Side-chain changes in a nanobody designed against cytochrome c

Target, cytochrome c from a Bacteroidia bacterium: MKKQSKLQYPIVLALSCILASSAFTDPQIPWVAPEAVNKVENALPHSAEVVSLGKKLYESTCWTCHGLDGKGDGPAAATLQVKPADHTSLKIQSESDGAIFWKISTGRGDMQAYNKLFTVRERWALVHYIRSLSSKR

Starting nanobody (VHH): EVQLVESGGGLVQAGGSLRLSCAASGSISNIEAMGWYRQAPGKQRVVVASIFSSGITFYSNSVKGRFTISRDNAKNTVYLQMNSLKPEDTAVYYCWLLNEGMEQYWGQGTQVTVSS

The two are predicted to dock like this:
């Protein structure tokens, strides 16, 4: 039985990411967190326990756009208007913990806000995991 | 505006114990986390322990098993029980509070000195 059907499941995943971030802004505008968040200290000590929590969350939710290695090359990345951030990059790694936390919390465009989906503790643990991705550059 | 007042610091011999407390007052709504940071002479301020609104706690590796953070939600007060104190625990200890919306507050700090 021969059937010319296209597999649409990857597109459905991409649409889920896009639907969550419908209010996208001009991609030429840099995504800069408010200056005040740069002073906010990470609520969690850095530890293997905290990094492991962040890894689990990242691999359940973030990887489809950012990739399992965080390089911005996840399977849904090609369907987005703006390429997902490369979390291994010096650009991202030079941002403060507060700035990264703010971006995860607030979202912009195709990157949905996670302040309602993840607890404060979970979002700070994601920041710790993102820091660990610098080793994969 | 939130105010944080620490107490319980002091001088103690190695192996001894201290209990820090920190009372939060003012416009307190939706506390997300409270905790303790410390700053040793010539060092950066670092997180020692955190307690989240869920009651879940985290500790730095240097204090895990020796320090216990706890919170009395009715009093908006956080405690740090510090046991088996070592000279390297000598620092100014700061109470810290994070509200919803990334509003961060610090106490004045309390000195803890552990003599050998």
């Amino acid at each position: 039985m021969k059937k010319q059907s296209k597999l649409q499941y990857p597109i459905v995943l991409a649409l889920s990411c896009i639907l969550a971030s419908s209010a996208f802004t001009d991609p030429q505008i840099p995504w800069v967190a408010p200056e005040a968040v740069n002073k906010v200290e990470n609520a969690l000590p850095h530890s293997a326990e905290v990094v492991s929590l962040g890894k689990k969350l990242y691999e359940s939710t973030c990887w489809t756009c950012h990739g399992l290695d965080g390089k911005g090359d996840g399977p849904a990345a090609a369907t987005l208007q703006v390429k997902p951030a490369d979390h291994t990059s010096l650009k991202i790694q030079s941002e403060s913990d507060g700035a990264i936390f703010w971006k995860i919390s607030t979202g912009r465009g195709d990157m949905q806000a996670y302040n309602k989906l993840f607890t404060v503790r979970e979002r700070w643990a994601l920041v710790h995991y993102i820091r660990s991705l610098s080793s994969k550059r | 505006e939130v105010q944080l007042v620490e107490s319980g610091g002091g001088l103690v011999q190695a192996g001894g114990s201290l209990r820090l407390s920190c009372a939060a007052s003012g416009s307190i709504s939706n506390i997300e986390a409270m905790g303790w940071y410390r700053q040793a002479p010539g060092k950066q301020r670092v997180v020692v322990a955190s307690i989240f609104s869920s009651g879940i706690t985290f500790y730095s590796n240097s204090v895990k098993g020796r320090f216990t953070i706890s919170r009395d939600n009715a009093k908006n007060t956080v405690y740090l029980q510090m046991n088996s104190l070592k000279p390297e625990d000598t620092a100014v200890y700061y109470c810290w509070l994070l509200n919803e919306g990334m509003e961060q507050y610090w106490g004045q700090g309390t000195q803890v000195t552990v003599s050998s």

The site comprised the target's V40–P45 loop and neighbouring helices bearing F101, W102, V120, R121 and W124. The nanobody's CDR2 lay against target A43–P45 and R121, its CDR3 reached the aromatic residues, and framework residues lined the loop. Numbering is sequential along each chain rather than by an antibody scheme, and residues belong to the binder unless marked as the target's.

Nothing was measured experimentally: all structures and effects came from computational prediction. Each design was built from and compared with the baseline, the best design up to that point.

1. S50Y, I56Y, F58L and W96Y together were predicted to be strongly deleterious. S50 had hydrogen-bonded to the backbone of target A43, which W96 also touched, while I56 and F58 had met target R121. No reliable pose remained. Tyrosine may have been too large for position 50, but its effect was not isolated.

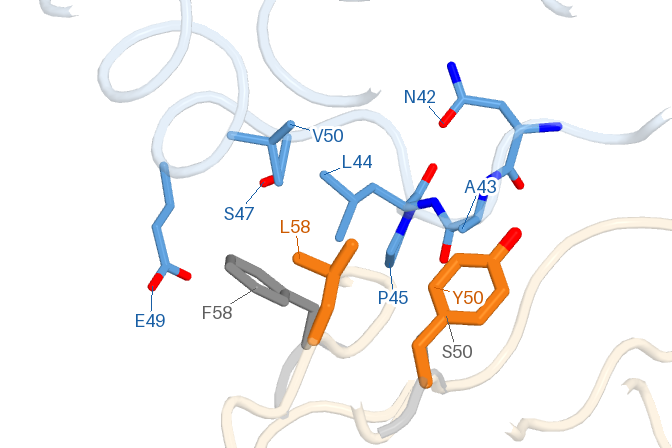
F58L and S50Y overlaid on the baseline pose near target A43–P45, with old side chains gray, new ones orange and target residues blue. Only one of the repeated predictions is pictured each time, with dashes for its possible hydrogen bonds; the text goes by what most predictions agree on, which may be fewer bonds.

2. M102I was expected to hurt badly. Methionine had reached into a hydrophobic patch of target V37, V40, G98, F101 and W102, and the variant could not be placed with confidence. In this background, a shorter, branched side chain perhaps fitted less well.

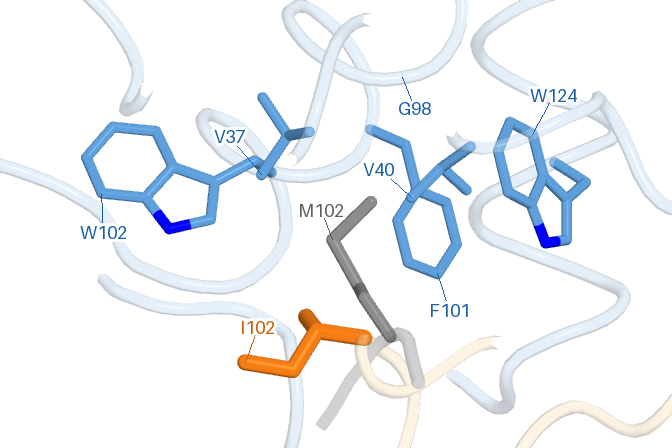
M102I among target V37, V40, F101 and W102.

3. F58D was predicted to be strongly beneficial and became the baseline. Phenylalanine had touched target L44, P45, E49, V50 and R121. Aspartate gave up target E49 and V50, kept the others and formed a salt bridge with target R121. Pairing that charge was probably worth more than the ring's broader coverage.

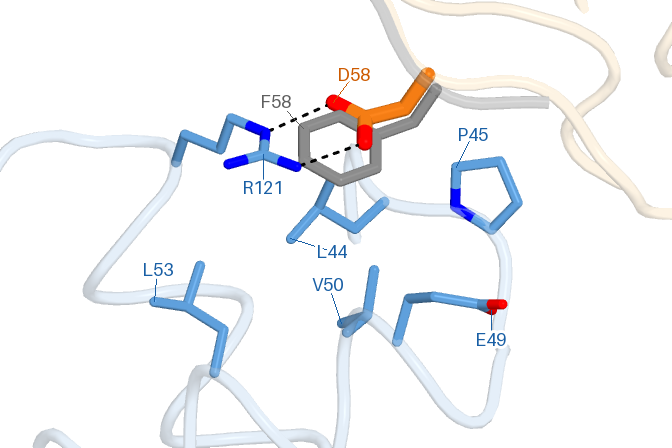
F58D beside target L44, P45, E49 and R121.

4. Combining S50L, F52Y, I56P and L98M was expected to hurt severely, and no dependable pose emerged. Leucine could not replace the hydrogen bond from the S50 hydroxyl, and tyrosine added a polar group where F52 had nestled among target A43, L44, V120 and R121. Proline may also have distorted CDR2.

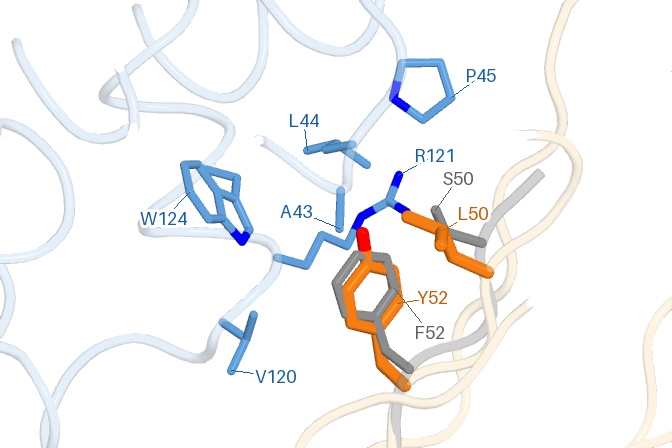
F52Y and S50L near target A43, L44, V120 and R121.

5. F52T alone was predicted to be highly deleterious. The ring had linked target A43 and L44 in the loop with target V120 and R121 in a helix, and without it the binding mode became uncertain. Threonine was probably too small to span that gap.

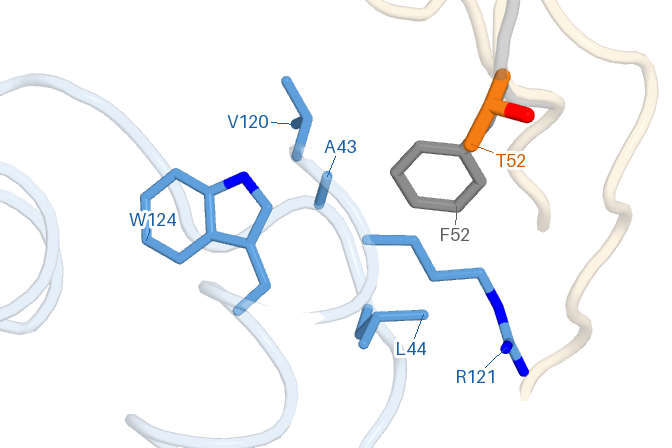
F52T overlaid on the baseline pose among target A43, L44, V120 and R121.

6. For S50L, I56V, D58E and L98E, the prediction was strongly deleterious, with no trustworthy pose. The design removed the S50 hydroxyl, altered two neighbours of target R121 and put a charge where L98 had grazed target V40, V120 and W124. Any of these could have contributed.

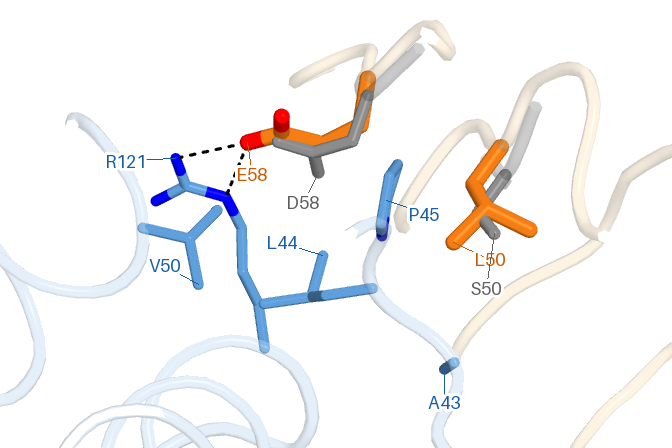
D58E and S50L near target A43, L44, P45 and R121.

7. E32D was predicted to be neutral and was not kept. Both acids rested against target V120 from CDR1, suggesting that the extra length of glutamate added little.

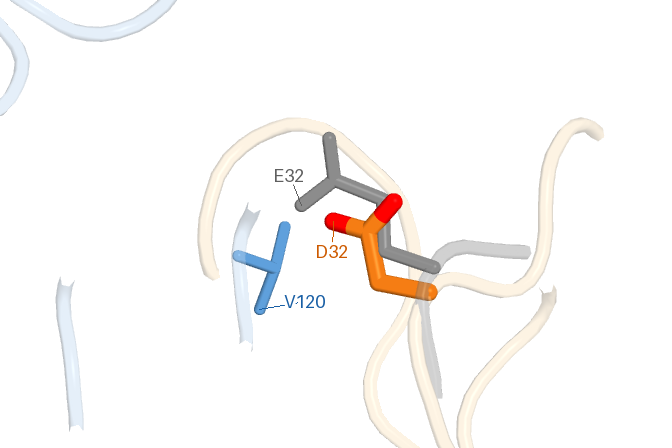
E32D next to target V120.

8. E32L, F52L, D58V and Y59F were together expected to hurt greatly. The complex could not be modelled reliably. Valine could not form the salt bridge to target R121, and leucine offered less surface than the F52 ring. Both seemed likelier causes than the change at Y59, which had only brushed target P45.

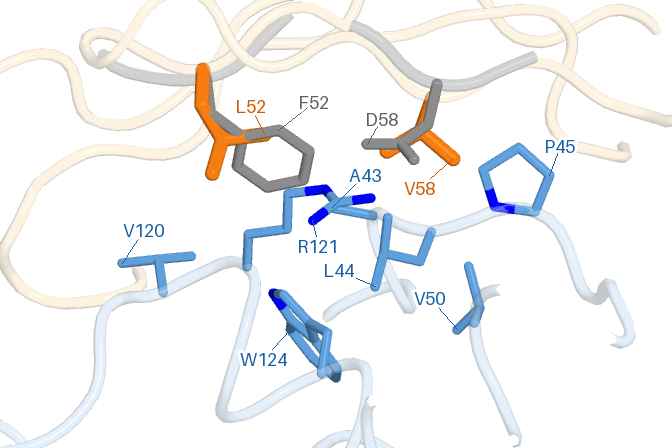
F52L and D58V overlaid on the baseline pose near target L44, P45, V120 and R121.

9. E32D, I56V, N99T and M102I were expected to help, and all four entered the baseline. D32 and V56 still touched target V120 and R121, respectively, and position 99 made no lasting contact before or after. I102 retained only target F101 and W102. Elsewhere, L98 settled against target W124 and Q104 against target E41, although Q104 lost its hydrogen bond to the target K39 backbone. M102I had been deleterious in design 2, so its effect apparently depended on the surrounding sequence, in a way the contacts did not explain.

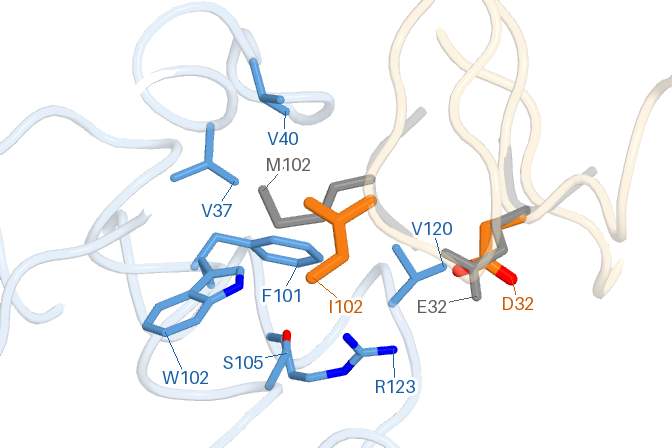
M102I and E32D with target F101, W102 and V120.

10. The set S54D, D58K, E100Q and I102M was predicted to be deleterious. D54 took over the salt bridge to target R121, K58 paired with target E49, and methionine recovered its wider hydrophobic contacts. Q100, however, lost the salt bridge that E100 had made with target K116. The gains apparently did not offset the removal of the acids at 58 and 100.

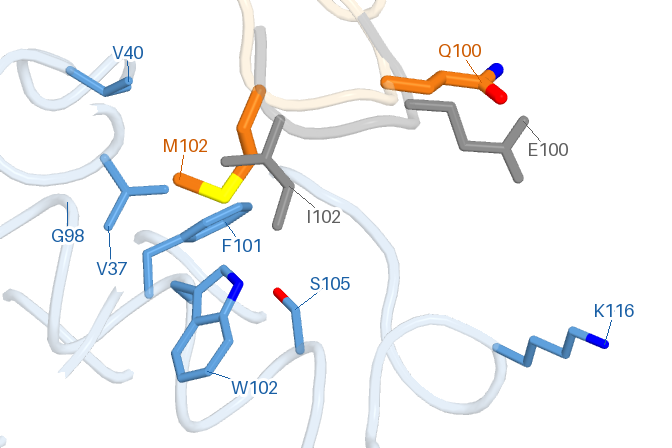
I102M and E100Q with target F101, W102 and K116.

11. S50T, F52L, D58E and Y59R were expected to hurt substantially, leaving no credible pose. Threonine kept a hydroxyl and glutamate a negative charge, but both changed shape beside the target A43–P45 loop. Loss of the F52 ring was another plausible cause.

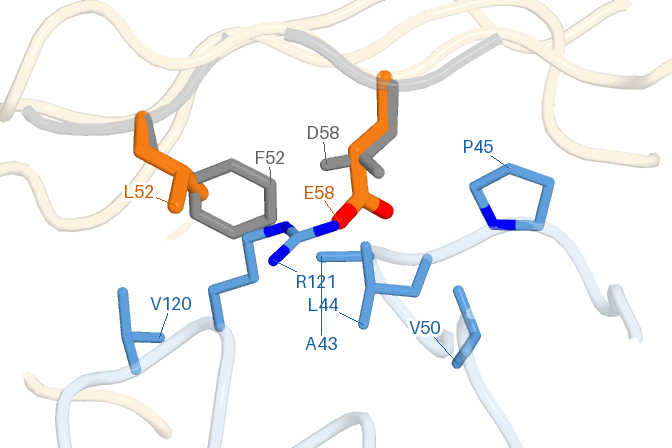
F52L and D58E overlaid on the baseline pose near target A43–P45 and R121.

12. With F52R, L98H, E100T and I102G, a strongly deleterious effect was predicted, and the pose was unresolved. Arginine would bring a like charge close to target R121, and threonine could not form a salt bridge with target K116. Histidine and glycine probably weakened hydrophobic packing against the target's aromatic residues.

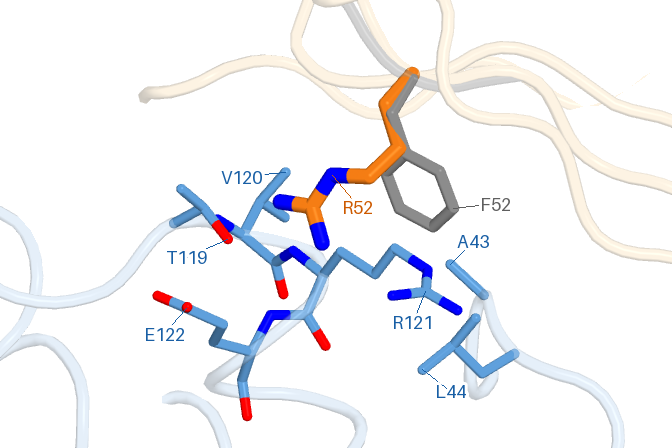
F52R overlaid on the baseline pose near target A43, L44, V120 and R121.

13. D32G, S50D, E100I and I102L were expected to hurt heavily. No reliable placement was found. Unlike serine, aspartate would put a charge against the target A43 backbone, which may have been costly, and isoleucine removed the acidic partner of target K116.

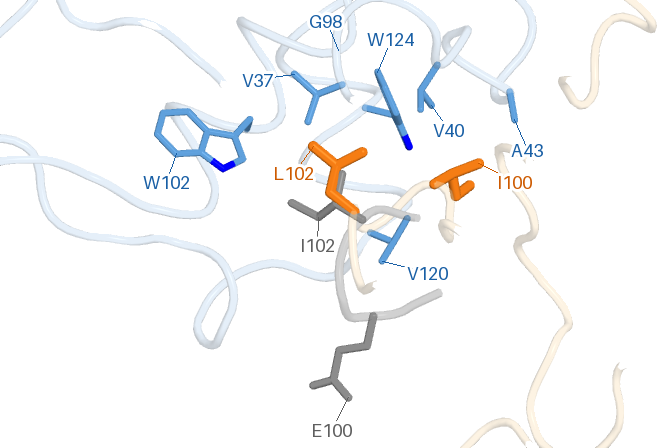
I102L and E100I with target V37, V40, W102 and W124.

14. L98F was predicted to be deleterious. Leucine had rested on target W124, whereas phenylalanine also reached target V40, F101 and V120. The added contacts did not explain the decline, though the larger ring may have crowded the interface.

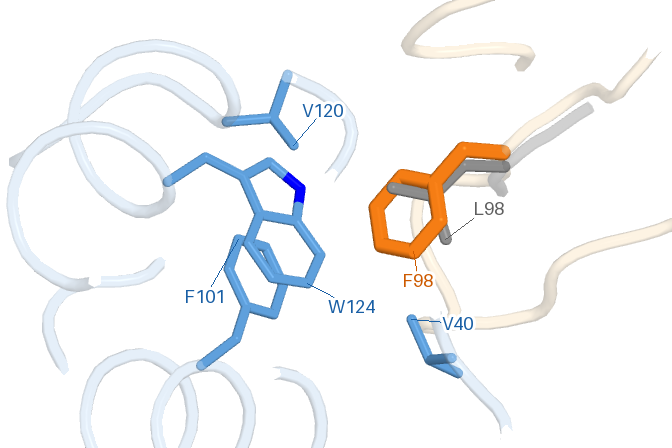
L98F among target V40, F101, V120 and W124.

15. Y59K was expected to make little difference and was not retained. Both side chains only skimmed target P45, consistent with a peripheral position.

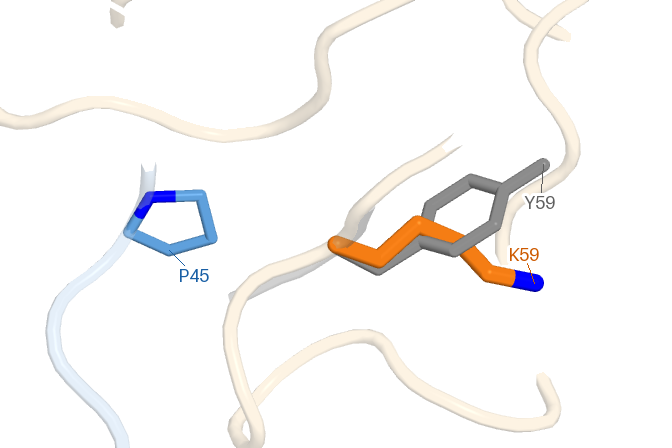
Y59K beside target P45.

16. F52Y, Y59P, E100V and I102L were predicted to be severely deleterious, and the binding mode was uncertain. Valine could not pair with target K116, and tyrosine added a hydroxyl to the largely nonpolar site of F52. Proline may have strained the backbone at a position that had accepted lysine.

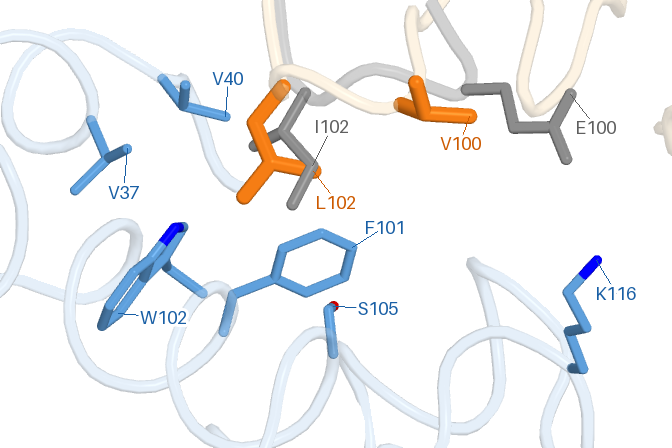
I102L and E100V with target F101, W102 and K116.

17. D58E, Y59V, L98I and I102F were expected to hurt sharply. E58 kept the salt bridge to target R121, and V59 still grazed target P45, which S60 now contacted. F102 added target S105 to the aromatic contacts, but I98 only brushed target W124 and the loop. Looser packing at 98 or the longer acid at 58 may have mattered, although these modest shifts did not account for so large a decline.

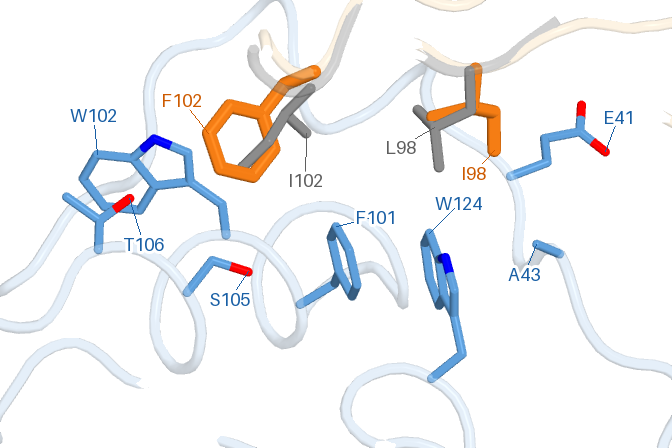
I102F and L98I with target F101, W102, S105 and W124.

18. I102F alone was predicted to be neutral, and the baseline stood. The ring kept target F101 and W102 and added target V37 and S105 without evident benefit. This suggested that the decline in design 17 arose from its other changes or their combination.

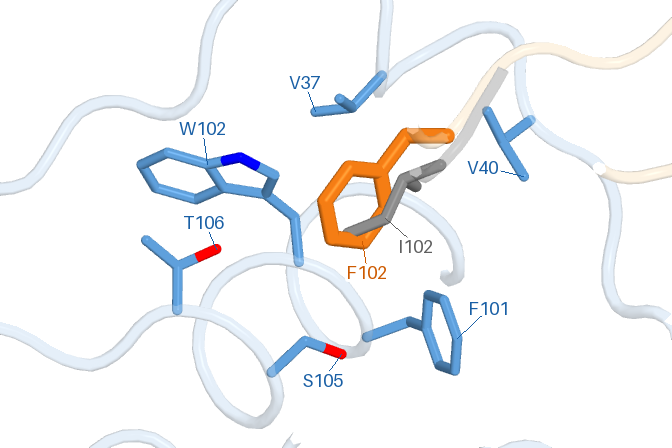
I102F among target V37, F101, W102 and S105.

The best design overall was design 9, which carried E32D, I56V, F58D, N99T and M102I. It was predicted to be far better than the start, and its interface was modelled with confidence.

Final nanobody: EVQLVESGGGLVQAGGSLRLSCAASGSISNIDAMGWYRQAPGKQRVVVASIFSSGVTDYSNSVKGRFTISRDNAKNTVYLQMNSLKPEDTAVYYCWLLTEGIEQYWGQGTQVTVSS

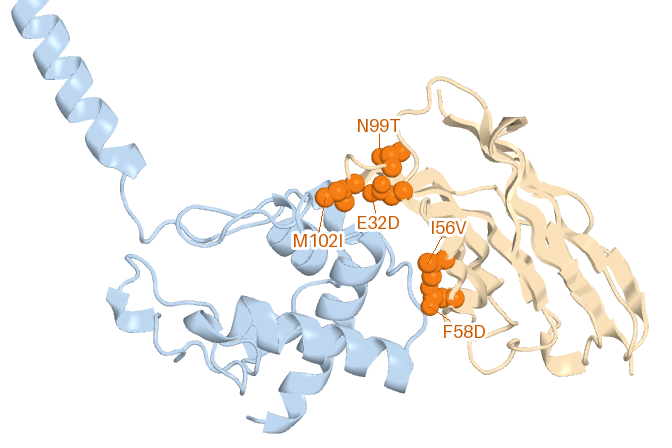
The final complex, with the target pale blue, the binder pale orange and side chains that differ from the start as orange spheres.

Against this target, the predictions favored a hydrophobic centre flanked by acids. The clearest preferences were phenylalanine at 52, spanning the target's loop and helix, aspartate at 58, paired with target R121, and leucine at 98 against target W124. Serine at 50, bonded to the target A43 backbone, and glutamate at 100, paired with target K116, also appeared worth keeping, although neither was changed alone. Y37, V47, W96, Q104 and W106 lined the target loop.

Position 102 suited a hydrophobic side chain against target F101 and W102, with isoleucine and phenylalanine comparable in the final background. Position 32 accepted either acid, and 59 either tyrosine or lysine. The predictions argued against a small polar residue at 52, an aromatic ring at 98 and, less directly, bulk or charge at 50 or loss of the acids at 58 and 100. Extra contact alone did not reliably improve predicted binding.